# A helical minibinder against the strands of a bacterial cytoplasmic protein

The starting design was an 89-residue minibinder that laid its second, third and fourth helices across the strands and adjoining loops of the target, a bacterial cytoplasmic protein. All structures and outcomes here were computed, and no affinity was measured.

Target sequence: MRRVLFLASVVCLAVSAGKAQDPVKVDPKHYKVEFENAQVRVLRITYGPHEKSVMHSHPAAVAIFLTDSHGKFTFPDGKSEVRDSKAGQAQWASGETHLPENLADKPEELILVELKAKPAVAKPAAKKRGT

Starting binder: GEEEEVEEEISSMSEEEREAMRAALKGMMYVRKAAKTKNPEKKKEYIAKALAYFKEAASEEGAEAAMRLYEKNGGDPEKAYKEFMKLVQ

Folding the sequences together gives this model.
């Protein structure tokens, strides 16, 4: 019956829903919550040498590195890039879905300050036109 | 020029956004101190201080402004914090 294909498609969509998953839930080995309130969630992130995560998402955040970092970040489209940071460096991180891997032979550690979106306020229609 | 643009940006922010910017800069200062120290007890103290400040860093606008000032100051959060404090008193 051709209707069986619809059930398979629904199952595939359910599996695909995981691509926006919370790293604390899907990779608790590497992502630990230091604290959380209504405005921010602060993570302590640790990777051993050559360790990799699974695909997960972050909102806009500030990353501040406790160690040097040499990492490969793979995106949902399969493309990847290498990113480098120095101990003590801060970087702005736009909201992103990625799979990180520590390419270094030594541990990586950083603090991630995730910025929670404020509740939407009533707005004039023009504010949502982009640019 | 550049100093006037930063001063105008900060003055146009709400008080909440300015407090978030200050807190973000302080937190960044203490993570940098933690990254540089070899003393485990000092590192722990600096991380704890950074986290306390990030608890108050509650604004995307404030965090973005903090990052801009940080970059303007050559990636030095202490220098950025000092400039911020001069501009807001």
């Amino acid at each position: 019956m051709r209707r069986v294909l619809f059930l398979a498609s629904v199952v595939c969509l359910a599996v695909s829903a995981g691509k926006a998953q919370d790293p604390v839930k899907v990779d608790p080995k590497h992502y630990k919550v230091e604290f959380e309130n209504a405005q921010v969630r602060v993570l302590r992130i640790t990777y051993g040498p050559h360790e990799k995560s699974v695909m997960h998402s972050h909102p806009a955040a500030v990353a501040i590195f406790l160690t040097d970092s040499h990492g490969k970040f793979t995106f949902p489209d399969g493309k990847s890039e290498v990113r480098d940071s120095k101990a003590g460096q801060a970087q702005w991180a736009s909201g992103e879905t990625h799979l990180p891997e520590n390419l270094a032979d030594k541990p990586e550690e950083l603090i991630l300050v995730e910025l929670k979106a404020k509740p939407a306020v009533a707005k004039p229609a023009a504010k949502k036109r982009g640019t | 020029g550049e100093e006037e643009e930063v001063e105008e940006e900060i003055s146009s922010m709400s008080e909440e956004e300015r407090e978030a910017m200050r807190a973000a800069l302080k937190g960044m200062m203490y993570v940098r101190k933690a990254a540089k120290t070899k003393n485990p007890e000092k590192k722990k103290e600096y991380i704890a201080k950074a986290l306390a400040y990030f608890k108050e860093a509650a604004s995307e606008e404030g965090a973005e402004a903090a990052m801009r000032l940080y970059e303007k100051n050559g990636g030095d959060p202490e220098k950025a914090y000092k400039e911020f404090m001069k501009l807001v008193q």

The binder's Val31 and Phe54 met a hydrophobic patch around target Ile64, while its Met67 lay against target Val62 and Ala90 through Trp92. Each variant was built on the working design, the best found up to that point, and compared with it.

## Around the rim of the interface

Lys26Met/Arg32Asp changed a lysine with no lasting target contact and an arginine resting on target Gly88. The variant came out far behind in the prediction. It had no reliable binding pose, and neither edit could be singled out.

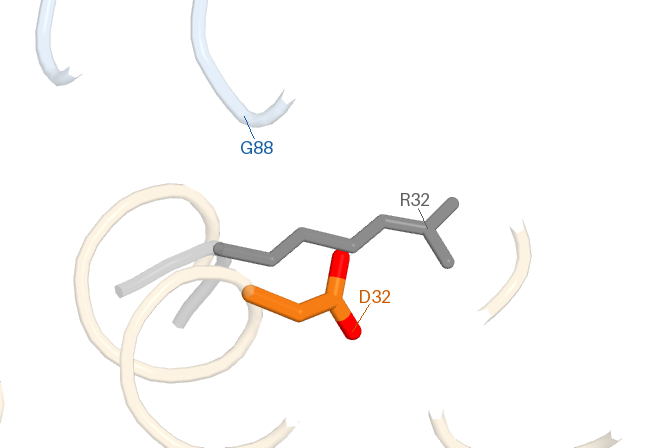
Arg32Asp near target Gly88, overlaid on the earlier pose, with the old side chain gray, the new one orange and target residues blue. Each close-up shows one of several predicted models, with close polar atoms joined by dashes; only those that persist from model to model count as bonds in the text.

In Ile47Asp/Ala58Val/Ser59Trp, the isoleucine had touched target Arg44 and Leu66, the alanine target Gln39, and the serine nothing consistently. The modelled interaction got much weaker, with no dependable pose. A charge beside Leu66 or added bulk at the end of helix 3 could have been responsible.

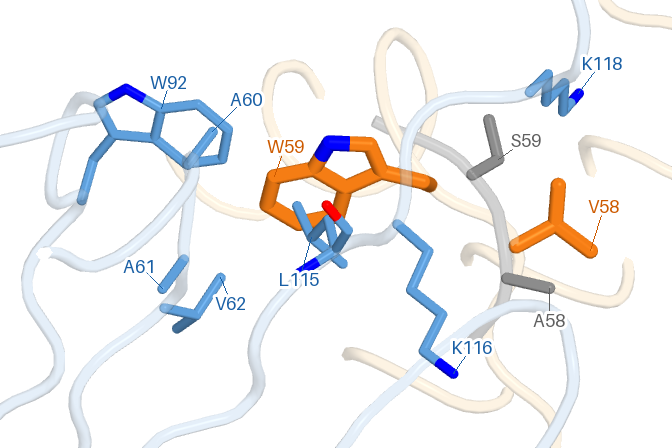
Ser59Trp and Ala58Val overlaid on the earlier pose, near target Val62, Trp92 and Leu115.

Glu16Phe/Ala63Ser replaced residues that only grazed the target, Glu16 at its Lys118 and Ala63 at its Val62, Trp92 and Leu115. This was expected to be a far weaker binder. No clear pose emerged, perhaps because a hydroxyl suited that greasy spot poorly.

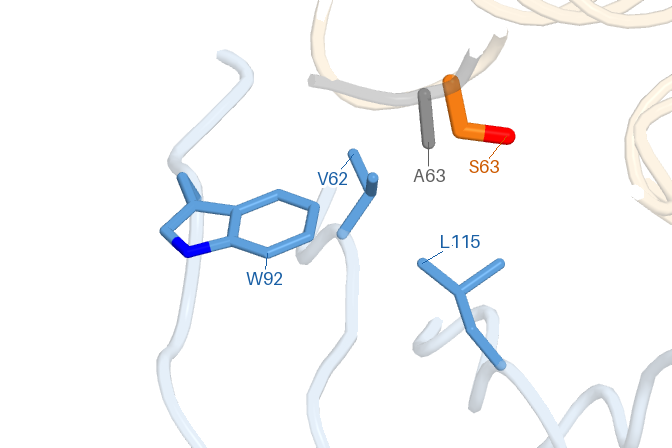
Ala63Ser overlaid on the earlier pose, beside target Val62, Trp92 and Leu115.

Ala58Phe/Tyr70Asp altered the alanine against target Gln39 and a tyrosine that lay on target Ala90 and hydrogen-bonded to its backbone. The prediction put it far behind. The binder shifted, with Phe58 reaching target Val40, Val62, Val113 and Leu115 while Asp70 held nothing steadily. The new hydrophobic contacts apparently could not offset the displacement or the lost tyrosine.

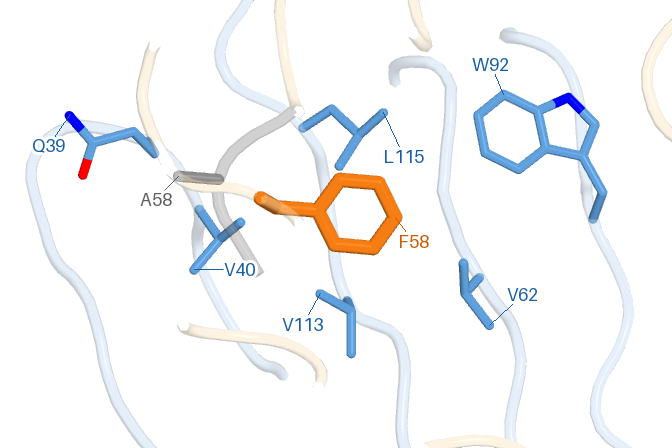
Ala58Phe among target Val40, Val62, Val113 and Leu115.

Arg32Asn/Ala35Leu/Ala57Val took the arginine off target Gly88 and enlarged two alanines, one against target Leu66 and Ala87, the other brushing target Val40 and Leu115. The modelled interaction weakened sharply. The pose was uncertain, possibly through crowding where the alanines had been.

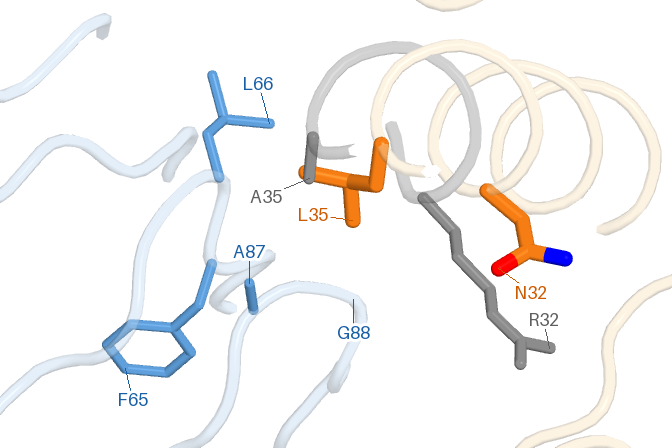
Ala35Leu and Arg32Asn facing target Leu66, Ala87 and Gly88.

Arg32His/Lys55Ile/Glu64Ala exchanged three charged residues that had leaned on target Gly88, Phe35 and Trp92, respectively. A much weaker binder was predicted, and it could not be placed reliably. The long stems of lysine and glutamate can cover aromatic rings, and shorter replacements may have lost that reach.

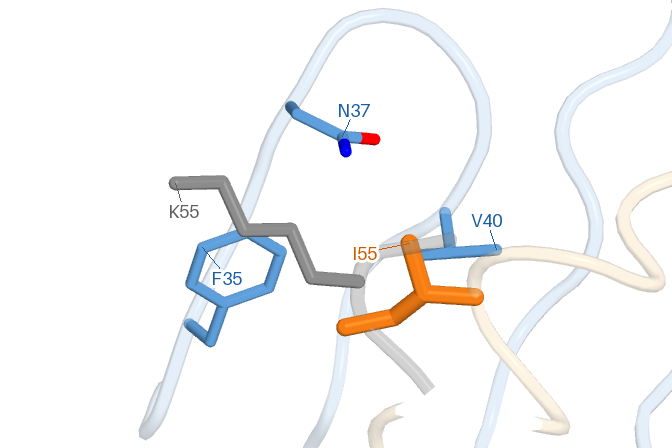
Lys55Ile near target Phe35, Asn37 and Val40.

## The central strands and their flanks

Leu51Phe/Phe54Trp enlarged two helix 3 residues, the leucine lying on target Glu34, Phe35 and Val42, and the phenylalanine on target Ile64, Ile111 and Val113. It fell far behind in the prediction. With no convincing pose, I suspect the larger rings kept the helix from seating.

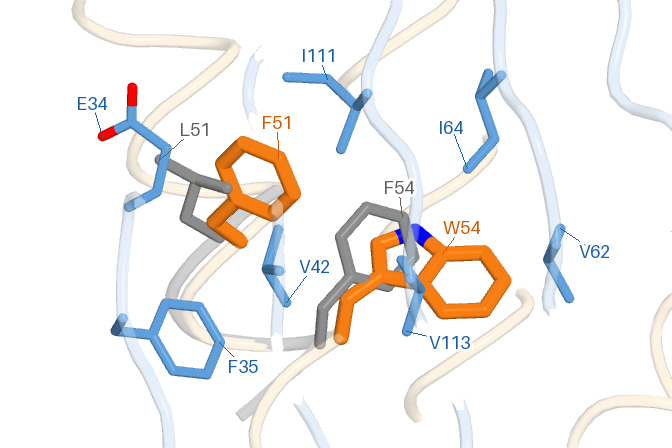
Phe54Trp and Leu51Phe overlaid on the earlier pose, against target Phe35, Val42, Ile64 and Ile111.

Arg32Lys/Glu64Asp kept both charges while changing the side chains on target Gly88 and Trp92. The modelled interaction became far weaker and the pose indeterminate. Aspartate may have been too short to cover the tryptophan, though that edit was not isolated.

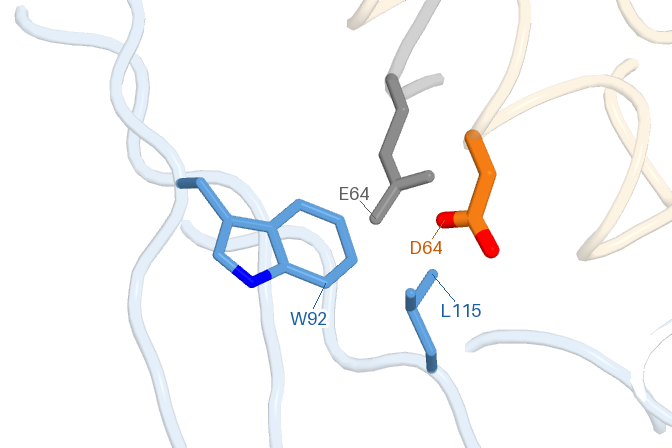
Glu64Asp beside target Trp92 and Leu115.

Glu8Trp/Ile47Thr/Phe54Leu changed a helix 1 glutamate with no stable contact, the isoleucine on target Arg44 and Leu66, and the phenylalanine on target Ile64, Ile111 and Val113. It came out ahead in the prediction and became the working design. Leu54 retained Ile64 and Ile111, Thr47 only skimmed its two partners, and Trp8 found none; the binder's Arg32 also eased off target Gly88. Smaller side chains may have let helix 3 settle better, but the three edits shared the credit.

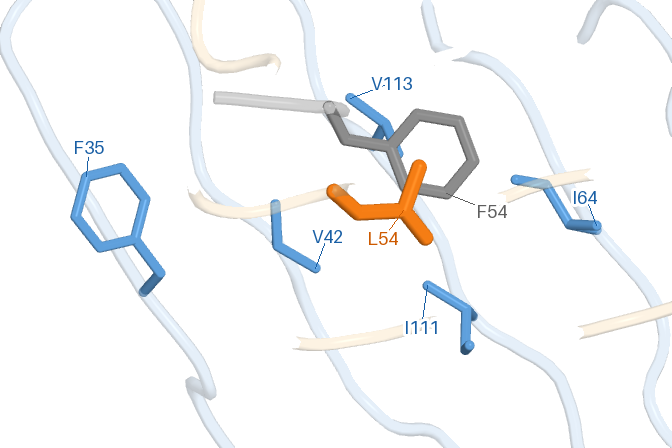
Phe54Leu among target Phe35, Ile64, Ile111 and Val113.

Ala35Tyr/Glu61Asn replaced the alanine against target Leu66 and Ala87 and a loop glutamate with no regular partner. The variant was expected to bind far more weakly. It lacked a trustworthy pose, consistent with too little room for a ring against those target loops.

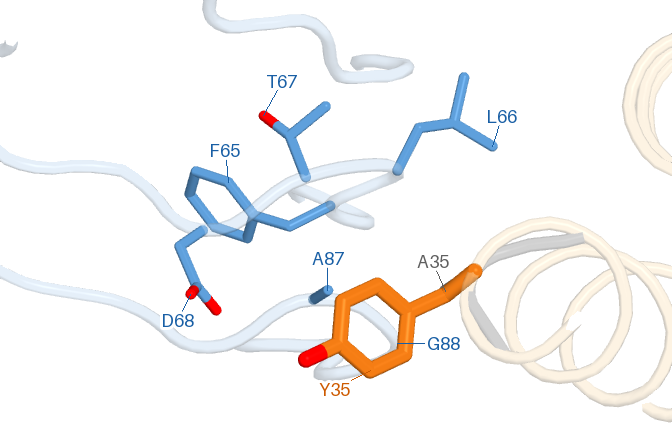
Ala35Tyr overlaid on the earlier pose, near target Leu66, Asp68 and Ala87.

Arg32Asp/Ala63Val changed an arginine now just grazing target Gly88 and a helix 4 alanine without a steady contact. The modelled interaction got stronger, and both edits were carried forward. Val63 reached target Val113 and Leu115, while Asp32 stayed marginal. Elsewhere, binder Met28 engaged target Ala90, binder Glu64 met target Leu115, and binder Lys55 formed a salt bridge with target Glu34. Valine plausibly filled a hydrophobic gap, and Asp32, seen earlier in a much weaker prediction, was tolerated here.

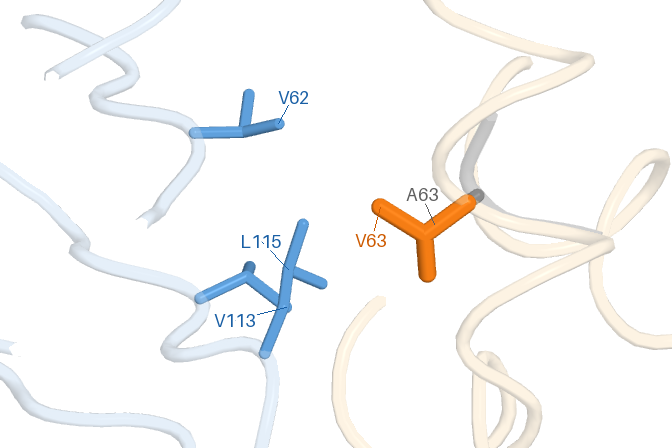
Ala63Val facing target Val62, Val113 and Leu115.

Met28Phe/Ser59Asp replaced the methionine on target Ala90 and a serine brushing target Gln39 and Val40. It came out about level in the prediction and was not kept. Phe28 contacted target Val62 and Ile64 instead, Asp59 remained peripheral, and binder Glu71 lost its packing against target Trp92. Gains and losses may have cancelled.

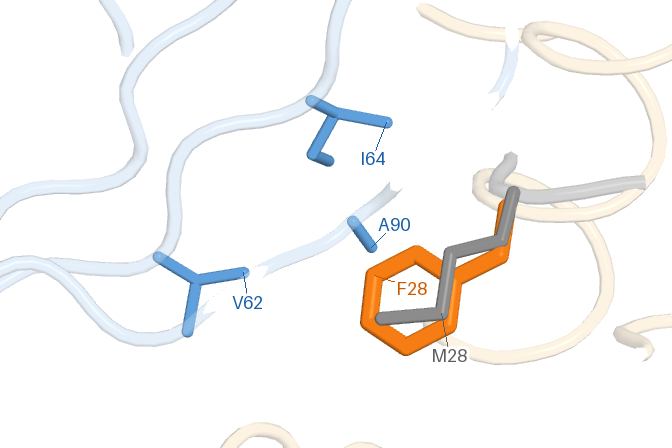
Met28Phe near target Val62, Ile64 and Ala90.

## Helix 3 and the neighbouring surfaces

Asp32His/Leu51Tyr/Lys55Trp altered the aspartate near target Gly88, the leucine now on target Glu34, Arg44 and Ile111, and the lysine that lay along target Glu34 and Phe35 and paired with the former's charge. The prediction left it far behind, without a credible pose. Two large rings may have overfilled this edge of the strands.

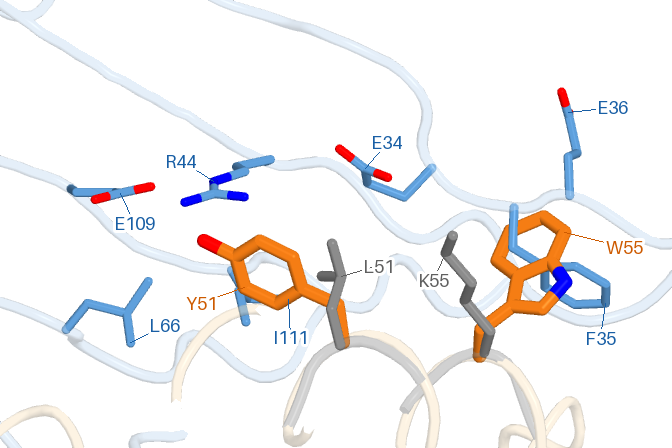
Leu51Tyr and Lys55Trp overlaid on the earlier pose, near target Glu34, Phe35, Arg44 and Ile111.

Ala34Leu/Leu54Arg changed an alanine lightly touching target Leu66 and the leucine on target Ile64 and Ile111. A far weaker binder was expected, and no pose was secure. Burying a charge among those isoleucines would probably be costly.

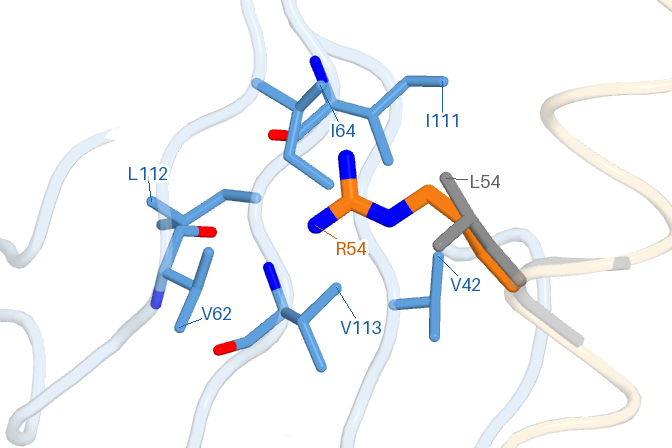
Leu54Arg overlaid on the earlier pose, among target Val42, Ile64, Ile111 and Val113.

In Glu5Leu/Lys55Phe/Arg68Gln, Glu5 had no persistent contact, Lys55 had engaged target Glu34 and Phe35, and Arg68 had skimmed target Trp92. The modelled interaction got much weaker, leaving the placement unresolved. Phenylalanine may have fitted this partly polar edge less well than a flexible lysine.

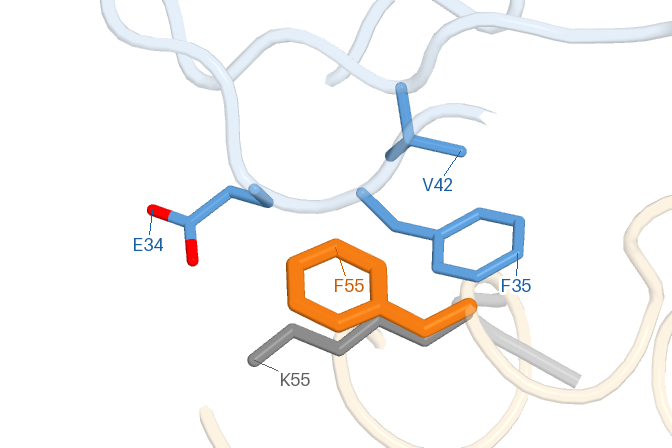
Lys55Phe overlaid on the earlier pose, by target Glu34, Phe35 and Val42.

Ala35Tyr/Glu71Trp replaced the alanine on target Ala87 and a glutamate that lay against target Trp92 and hydrogen-bonded to it. This landed far behind in the prediction, with no settled pose. Crowding at binder position 35 was again plausible, as was loss of the hydrogen bond.

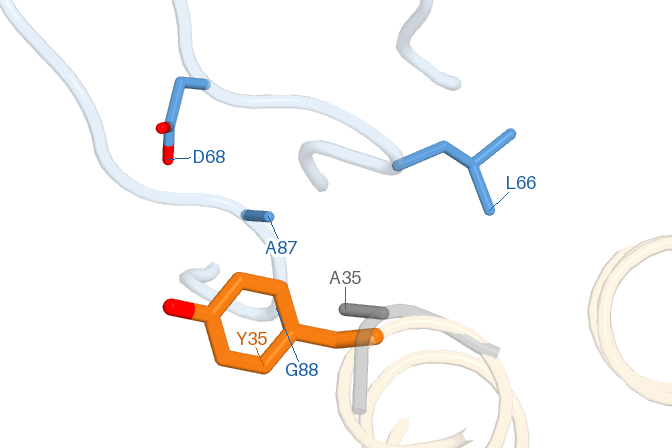
Ala35Tyr overlaid on the earlier pose, beside target Leu66, Asp68, Ala87 and Gly88.

Glu5Arg/Leu51Trp/Lys55Phe changed the free glutamate, the leucine on target Glu34, Arg44 and Ile111, and the lysine on target Glu34 and Phe35. Predicted binding was far weaker. The pose was unreliable, as with each earlier aromatic at binder position 51 or 55, suggesting limited room.

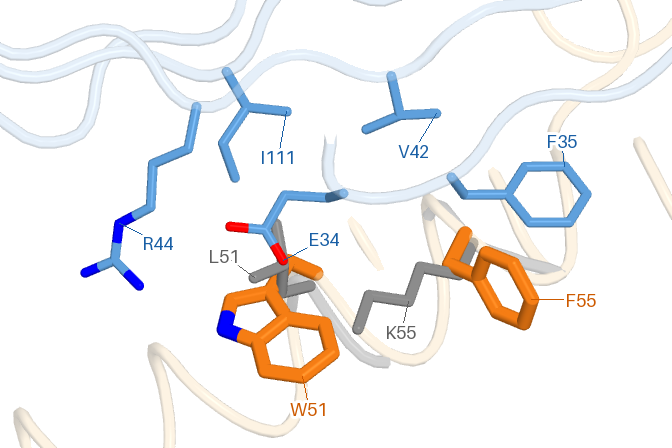
Lys55Phe and Leu51Trp overlaid on the earlier pose, near target Glu34, Phe35, Arg44 and Ile111.

## Helix 4 and the periphery

Val63Glu/Glu71Asn replaced the valine on target Val113 and Leu115 and the glutamate bonded to target Trp92. The modelled interaction weakened greatly, and no firm pose was found. A carboxylate likely suited the hydrophobic patch badly, and asparagine may have fallen short of the tryptophan.

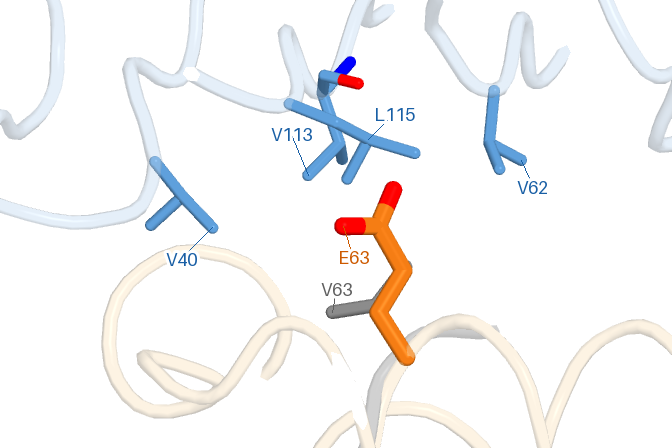
Val63Glu overlaid on the earlier pose, among target Val40, Val62, Val113 and Leu115.

Glu5Asp/Ser59Lys changed the glutamate with no lasting partner and the serine grazing target Gln39 and Val40. It was expected to be a stronger binder and became the working design. Asp5 still had no steady contact, and Lys59 only brushed target Asn37 and Gln39. The binder's Ala35, Leu54 and Ala58 gained contacts with target Leu66, Phe35 and Val40, respectively, while its Met28 left target Ala90 and its Lys55 left target Glu34, breaking the salt bridge. The edited residues' own contacts did not explain the gain.

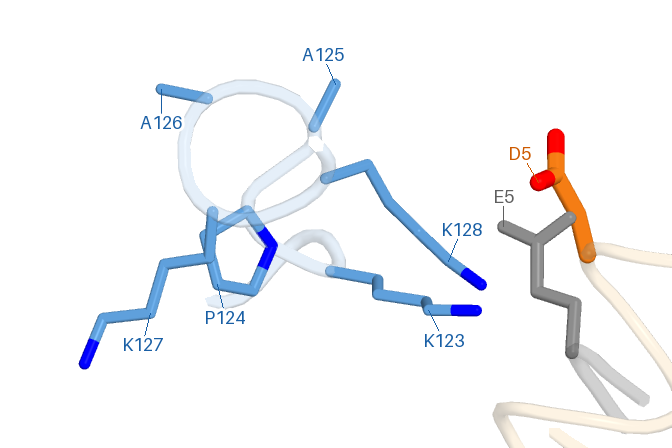
Glu5Asp near the target stretch from Lys123 to Lys128.

## The interface as a whole

The best design carried Glu5Asp/Glu8Trp/Arg32Asp/Ile47Thr/Phe54Leu/Ser59Lys/Ala63Val. It came out far ahead of the start in the prediction, with a confidently modelled interface in which binder Trp8 also reached target Lys128.

Final binder: GEEEDVEWEISSMSEEEREAMRAALKGMMYVDKAAKTKNPEKKKEYTAKALAYLKEAAKEEGVEAAMRLYEKNGGDPEKAYKEFMKLVQ

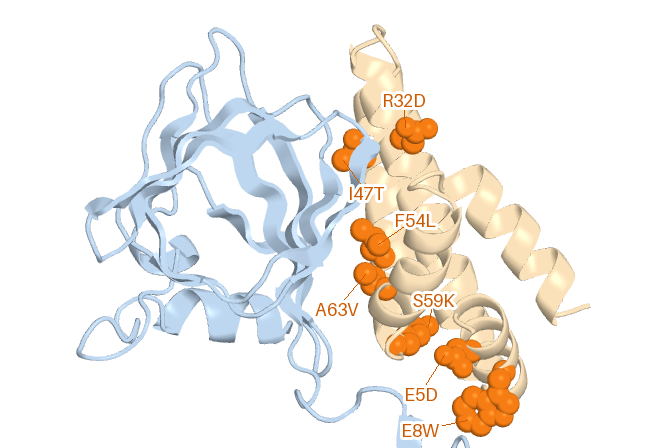
The final complex, with the target pale blue, the binder pale orange and side chains that differ from the start as orange spheres.

The predictions favored modest aliphatic side chains over the target's hydrophobic strands: binder Val31 on Ile64 and Leu66, Leu51 and Leu54 around Ile111 and Phe35, and Val63 on Val62 and Val113. Small residues suited the tight margins, with binder Ala35 and Thr47 at target Leu66, and binder Ala58 against target Val40 and hydrogen-bonded through its backbone to target Asn37.

Longer side chains held the edges. Binder Met67 covered target Ala90 through Trp92, flanked by binder Glu64 and by hydrogen bonds from binder Tyr70 to the target Ala90 backbone and binder Glu71 to target Trp92. Binder Lys43 bonded to the target Leu66 backbone, and binder Lys55 lay on target Phe35, its salt bridge apparently dispensable.

The predictions disfavored variants with aromatics at binder positions 35, 51, 55 or 58, tryptophan or arginine at 54, polar or charged residues at 63, or shortened side chains at 64, 70 or 71. Because edits always came in groups, each of these preferences remains an inference.